# Substitutions in a minibinder against a DOMON-like protein

The target was a DOMON-like domain-containing protein from Pseudomonadota.

Target sequence: MTATSLILHPHPTTPCPAVRALAVDWAWVDTDTLRLDYRLDVELAALRIPLPAVMPSALDGLWRHTCFEAFIGVPDAPGYHEFNASPSGDFAAYVFAAERQRQMAATLPAPQVSCHTGGERPQLRLEIPRAALPAGQAWQLGLSAVIETVSGECSYFALAHPRPTPDFHARAGWTARLSL

Starting binder sequence: MKELELKFIIEQPDSTYDQTLKVGEEEDGKIKLFLSNIKYDKEGKQLSKSNNTFYFDNIEALKEEKEKVEDELLKELINKFIKLFEEYKKEKQ

In silico complex, binder last:
């Protein structure tokens, strides 16, 4: 199946000229894994990239630094799952009952993170098991990224920005559609 | 001029990690840090692979970056390199 490519745009209030383009390709792998490839066209020296963790793990607060994210929900239900991936290899997987109403005791199968920064085109691959998606056969997909520059400023990239300030939880911004 | 390489395997109940760290001085005096992480499931299937390269203008830039490192093992490995690098430079003088 040919991969689908989507473009992430900086929120108007956080322009980021160092990033010339940020694209995400998505595809199903063997119907069991959703693969997201975040690709940057950027001068890597302008970005603050977390060093790889020796032992990558599930961590909170990854969005405080450069971080790639996916929000996945079913159209007629208020709940959703959020996945975060750091260039360090650390990740997070969260369950929400409704906008920002996190279910703290819920756990999900871990996503897999691969990151490559040694070439001219940095890339992060986030692979989410189908079992980690909300139950269903069709989903809304929100794709986003936090990009931290060497100055310490963060820019917020997403498929769409429906609110006057950056807000990746805003469901109107989850403009991609997935189906089995 | 000098490269330190550390390779090791970390075993976990449901996975293994194959790690490579390389740090060295390039011909132009920059410091190159390379980190590779390959994760396998318990049957040996590759789950993820990351290859990352970082450049620092000099050893002082690496020292500054190290202070921001949260992973204690990585910080210790970087400290080992800095110590060996400085000893190497003294012997070359």
């Amino acid at each position: 199946m040919t991969a689908t490519s989507l473009i992430l745009h900086p929120h108007p209030t956080t322009p980021c000229p160092a990033v010339r383009a940020l694209a995400v390709d998505w595809a199903w792998v063997d119907t069991d894994t959703l693969r997201l490839d975040y690709r940057l066209d950027v001068e890597l020296a302008a970005l603050r990239i977390p060093l790889p963790a020796v032992m990558p793990s599930a961590l909170d607060g990854l969005w405080r630094h450069t971080c790639f994210e996916a929000f996945i929900g079913v159209p007629d239900a208020p709940g959703y799952h959020e996945f975060n991936a750091s260039p360090s290899g650390d990740f997070a997987a969260y369950v929400f009952a409704a906008e920002r109403q996190r279910q703290m005791a819920a756990t999900l199968p871990a996503p897999q993170v691969s990151c490559h920064t040694g070439g001219e085109r940095p890339q992060l691959r986030l692979e989410i098991p189908r079992a980690a998606l909300p139950a269903g056969q069709a989903w809304q997909l929100g794709l986003s990224a936090v990009i931290e520059t060497v100055s310490g400023e963060c820019s917020y990239f997403a498929l769409a920005h429906p609110r006057p300030t950056p807000d990746f939880h805003a469901r109107a911004g989850w403009t991609a559609r997935l189906s089995l | 001029m000098k490269e330190l390489e550390l390779k090791f395997i970390i075993e976990q109940p449901d996975s293994t990690y194959d790690q490579t760290l390389k740090v060295g001085e390039e011909e132009d005096g920059k410091i190159k840090l390379f980190l590779s992480n390959i994760k396998y499931d318990k049957e040996g299937k590759q789950l993820s692979k990351s290859n990352n390269t970082f450049y620092f203008d000099n050893i002082e830039a690496l020292k500054e970056e190290k202070e921001k490192v949260e992973d204690e093992l990585l910080k210790e490995l970087i400290n080992k390199f800095i110590k060996l690098f400085e000893e190497y430079k003294k012997e070359k003088q």

Nothing here was measured; every structure and outcome is a computed prediction.

## Round 1: Ser36Lys

Binder Ser36, on strand 3, had no steady contact with the target. Its replacement by lysine was strongly disfavored by the calculation and was dropped. The variant could not be placed reliably on the target, for reasons the contacts did not reveal.

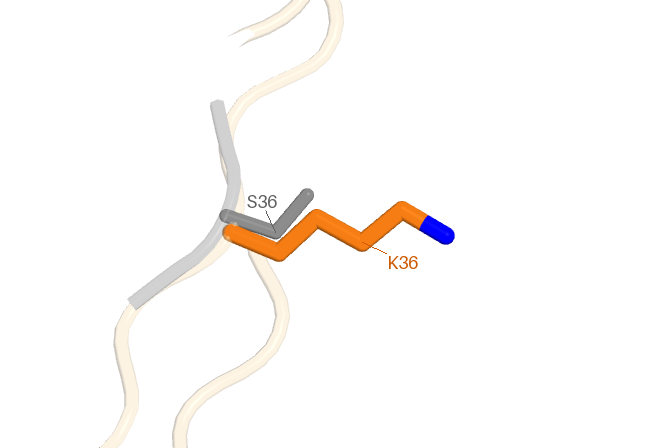
Ser36Lys overlaid on the parent pose, with the old side chain gray, the new one orange, and no target residue (otherwise blue) close enough to draw. Here and below, any dashes link polar atoms that lie close in one sampled model; the discussion ignores those that don't recur across predictions.

## Round 2: Asp18Glu

This substitution lengthened an acidic side chain on binder strand 2 that had no lasting target partner. Computed binding fell sharply, so aspartate stayed. No dependable pose emerged to explain the loss.

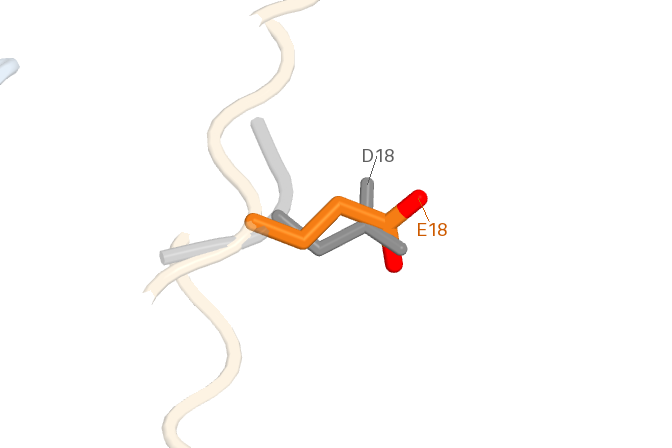
Asp18Glu overlaid on the parent pose, with no target residue nearby.

## Round 3: Lys89Gln

On binder helix 2, glutamine replaced a lysine that lay outside the interface. The substitution was predicted to be helpful and entered the parent sequence. Gln89 also stayed clear of the target, but binder Leu33 now packed against target Leu51, suggesting an indirect effect.

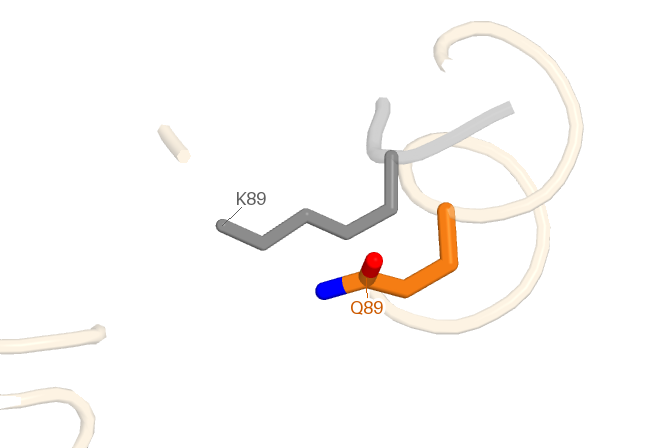
Lys89Gln, with no target residue in range.

## Round 4: Val69Ala

Binder Val69, a loop residue that only grazed target Leu51, was shortened to alanine. Computed binding rose greatly, and this variant became the parent sequence.

Ala69 made no steady target contact, but the pose shifted. Binder Asn37, Ser48 and Lys49 gained packing against target Pro56, Phe91 and Gln112, respectively. Binder Phe8 and Gln19 stopped packing against target Val54, and binder Leu33 left target Leu51. The smaller side chain may have let the binder settle into a better position.

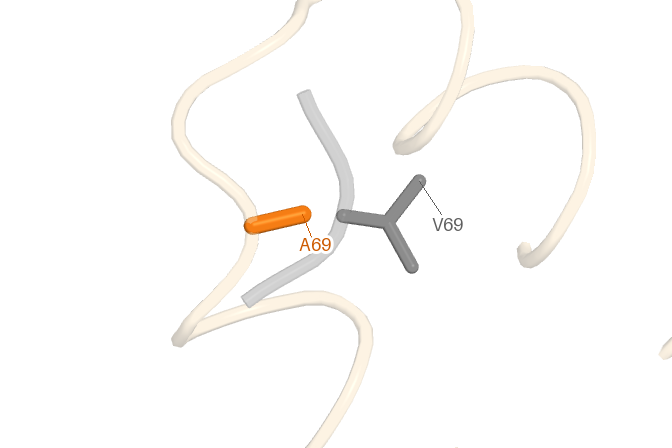
Val69Ala, with the old binder overlaid on the new pose and no target residue nearby.

## Round 5: Ser36Lys

Lysine was tried again at binder Ser36, which still lacked a target partner. This time it was predicted to be harmless, though it was not adopted. Lys36 formed no lasting contact either. The contrast with round 1 suggested that a substitution's cost can depend on the rest of the sequence.

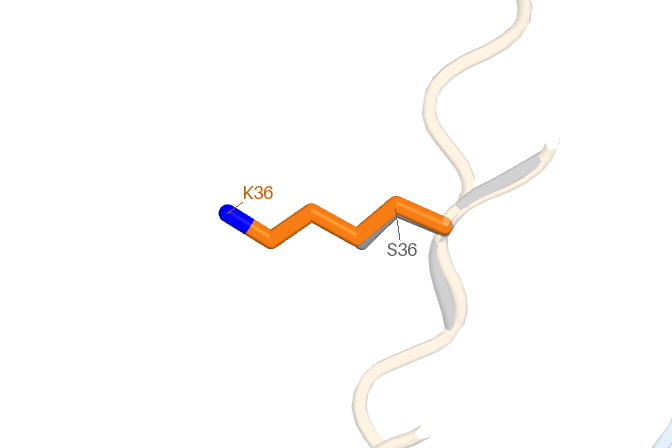
Ser36Lys, with no target residue close enough to show.

## Round 6: Phe54Trp

Binder Phe54, on strand 4, rested against target Pro52. Enlarging it to tryptophan left computed binding about level, and phenylalanine was retained. Trp54 kept that contact and reached target Thr117, while binder Ser50 engaged target Gly89 and binder Leu74 met target Leu51. The smaller ring apparently sufficed.

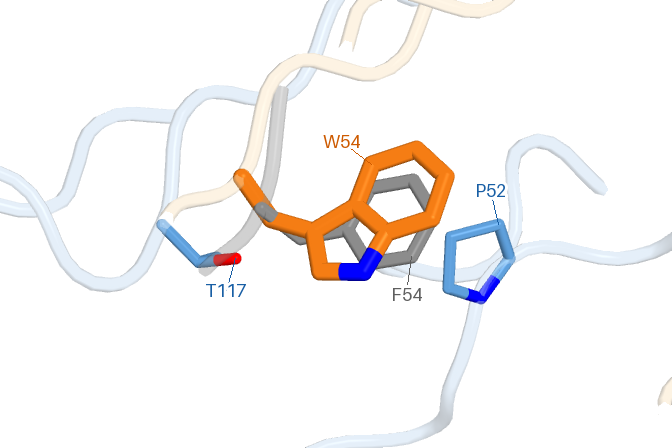
Phe54Trp with target Pro52 and Thr117.

## Round 7: Glu65Gly

Glycine removed the side chain of binder Glu65, which lay against target Leu51 from helix 1. The calculation heavily disfavored the substitution, and it was discarded. No reliable pose remained. Glycine may have destabilized the helix, besides removing the packing surface and charge.

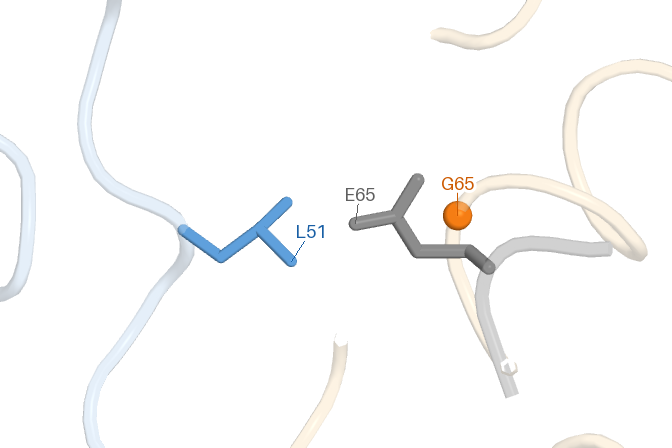
Glu65Gly overlaid on the parent pose, beside target Leu51.

## Round 8: Leu74Val

Leu74, on binder helix 2, packed against target Val54. Shortening it to valine was neutral in the calculation, and the parent sequence stood. Val74 only brushed that residue, so close packing here seemed dispensable.

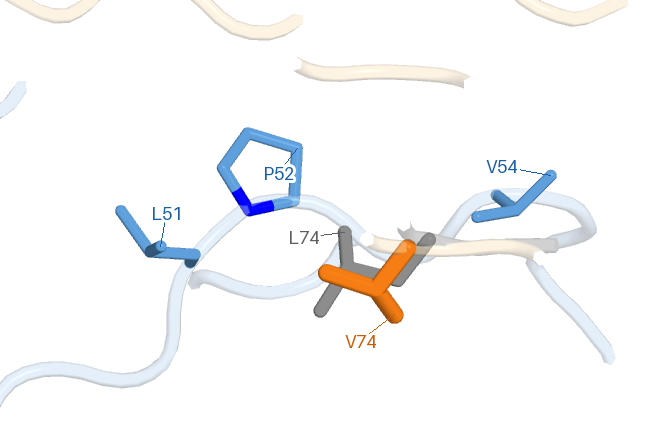
Leu74Val with target Leu51, Pro52 and Val54.

## Round 9: Glu65Gln

Binder Glu65, the neighbor of target Leu51, was exchanged for its uncharged amide counterpart. Computed binding went down steeply, and glutamate was kept.

Gln65 still touched Leu51, but binder Asn37 lost its hydrogen bond to the backbone of target Val54, and binder Lys49 left target Gln112. Since glycine and glutamine both removed the negative charge, that charge may have mattered. The contacts did not establish how: Glu65's salt bridge to target Arg48, seen in the starting design, was absent from this parent.

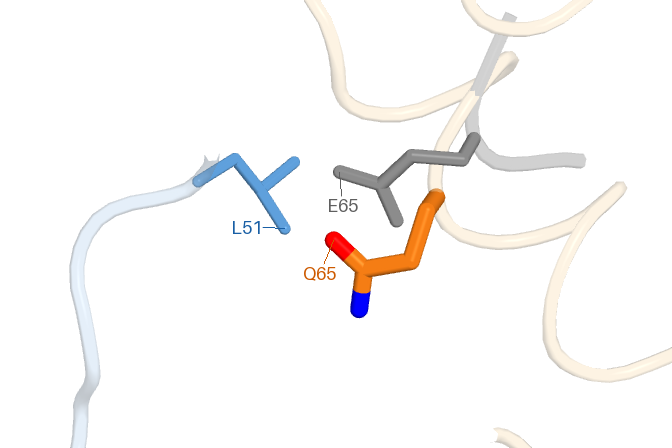
Glu65Gln beside target Leu51.

## Round 10: Gln12Ile

Isoleucine replaced binder Gln12, which leaned on target Met55 from strand 1. The prediction hardly moved, and the substitution was not retained. Ile12 made only glancing contact with Met55, while binder Tyr55 gained packing against target Gly119. The shorter, branched side chain perhaps lacked the reach to benefit from being hydrophobic.

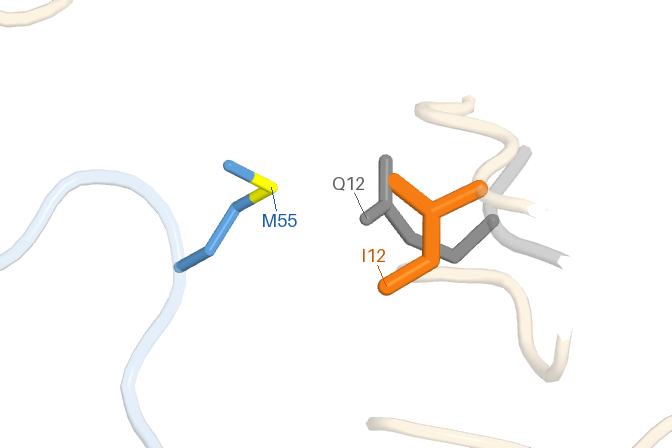
Gln12Ile beside target Met55.

## Round 11: Asn37Ile

Binder Asn37, on strand 3, hydrogen-bonded to the backbone of target Val54 and packed against target Pro56. Isoleucine here was predicted to be very harmful and was rejected.

Ile37 touched both residues, but its side chain could not form the hydrogen bond. Binder Asn52 and Glu65 lost their packing against target Pro52 and Leu51, respectively, although binder Leu74 now reached Leu51. Removing a polar partner for the target backbone, together with these rearrangements, probably outweighed the new hydrophobic contacts.

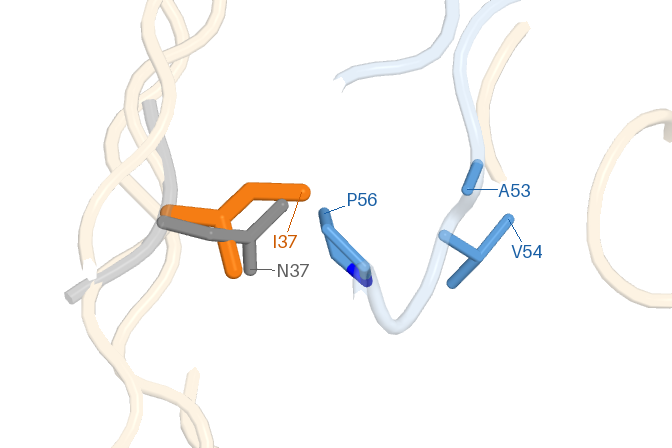
Asn37Ile with target Ala53, Val54 and Pro56.

## Round 12: Asn51Gln

Asn51, on binder strand 4, paired backbone to backbone with target Val113 and Cys115 and lay against target Ser114. Glutamine made little difference to computed binding and was not carried forward. These contacts all survived, and binder Ser50 added packing against target Gly89. The tolerance likely arose because strand pairing uses main-chain atoms.

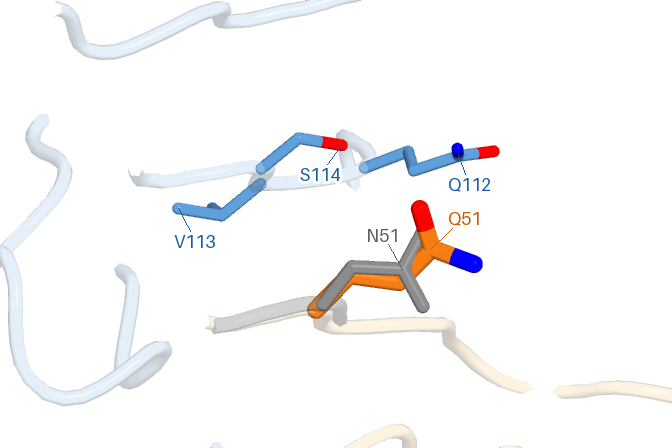
Asn51Gln with target Gln112, Val113 and Ser114.

## Round 13: Lys49Gln

On the same strand, binder Lys49 packed against target Gln112 and paired with the backbone of target Val113. The calculation was indifferent to glutamine, so lysine remained. Gln49 preserved both interactions, and binder Ser50 again met target Gly89. The positive charge appeared unnecessary.

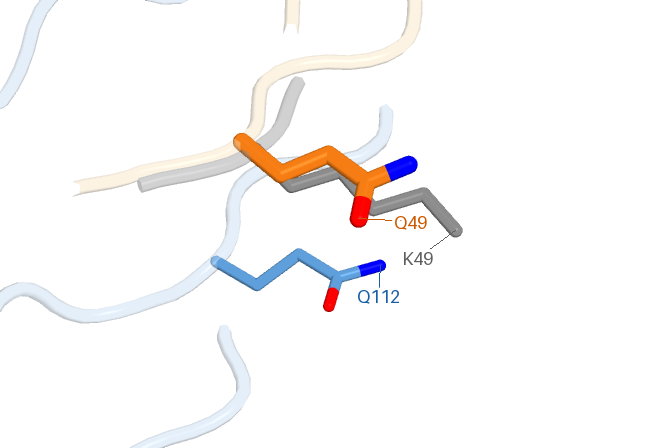
Lys49Gln beside target Gln112.

## Round 14: Leu35Phe

Binder Leu35, on strand 3, lightly touched target Pro52 and Ala53. Phenylalanine was predicted to be neither helpful nor harmful, leaving the parent sequence unchanged.

The ring packed against target Pro52 and Val54, and binder Ser50 reached target Gly89. However, Val54 lost its hydrogen bond from binder Asn37 and its packing with binder Leu74. Gains and losses may have cancelled, which would mean that the Asn37 bond was not indispensable by itself.

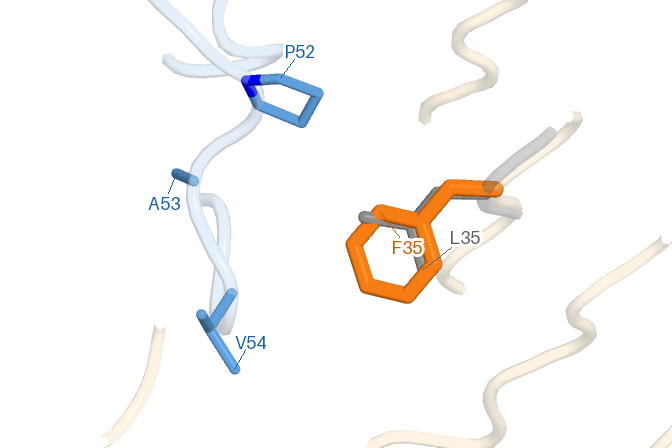
Leu35Phe with target Pro52, Ala53 and Val54.

## Round 15: Asn52Arg

Arginine replaced binder Asn52, a strand 4 residue that touched target Pro52 and hydrogen-bonded to the backbone of target Pro87. Computed binding stayed about the same, and asparagine was kept.

Arg52 instead bonded to the target backbone at Ala53 and Ser88 and packed against target Ser88 and Gly89. Binder Ser50 and Tyr55 gained contacts with target Gly89 and Gly119, respectively. One set of loop interactions seemingly replaced another of similar value.

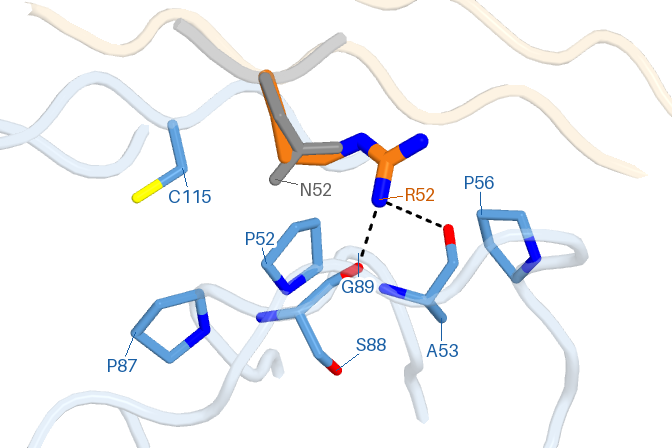
Asn52Arg with target Pro52, Ala53, Pro56, Pro87, Ser88, Gly89 and Cys115.

## The resulting design and the target's preferences

The best design carried Lys89Gln and Val69Ala. It had a confidently modelled interface and was predicted to bind far better than the start, although neither new side chain steadily touched the target.

Final binder sequence: MKELELKFIIEQPDSTYDQTLKVGEEEDGKIKLFLSNIKYDKEGKQLSKSNNTFYFDNIEALKEEKEKAEDELLKELINKFIKLFEEYQKEKQ

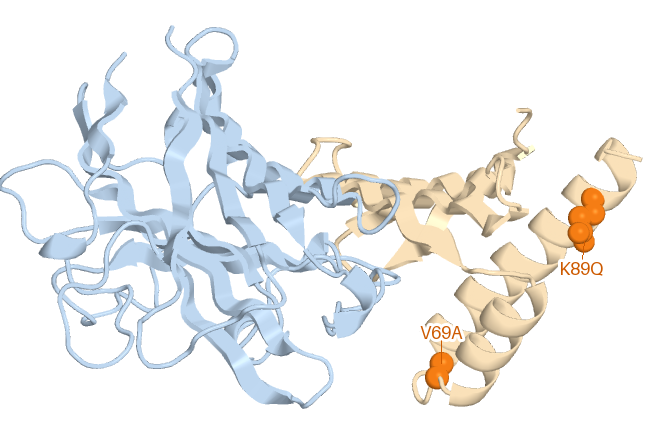
The final complex, with the target pale blue, the binder pale orange, and the Val69Ala and Lys89Gln side chains as orange spheres.

The predictions favored a binder whose strand 4 paired with target Val113, Cys115 and Thr117 through the backbones of Lys49, Asn51 and Thr53. They also favored covering the target's hydrophobic loop from Leu51 to Pro56: binder Phe54 supplied an aromatic ring for Pro52, binder Leu73, Leu74 and Leu77 offered aliphatic surface to Val54, and binder Ile10, Gln12 and Tyr17 met Met55.

Among the binder positions tested, the calculation preferred small alanine at 69, neutral glutamine at 89, polar asparagine at 37 and acidic glutamate at 65. It argued against isoleucine at 37, glycine or glutamine at 65 and, in the starting sequence, Asp18Glu and Ser36Lys. Larger side chains at 35, 52 and 54 found new contacts but brought no predicted gain.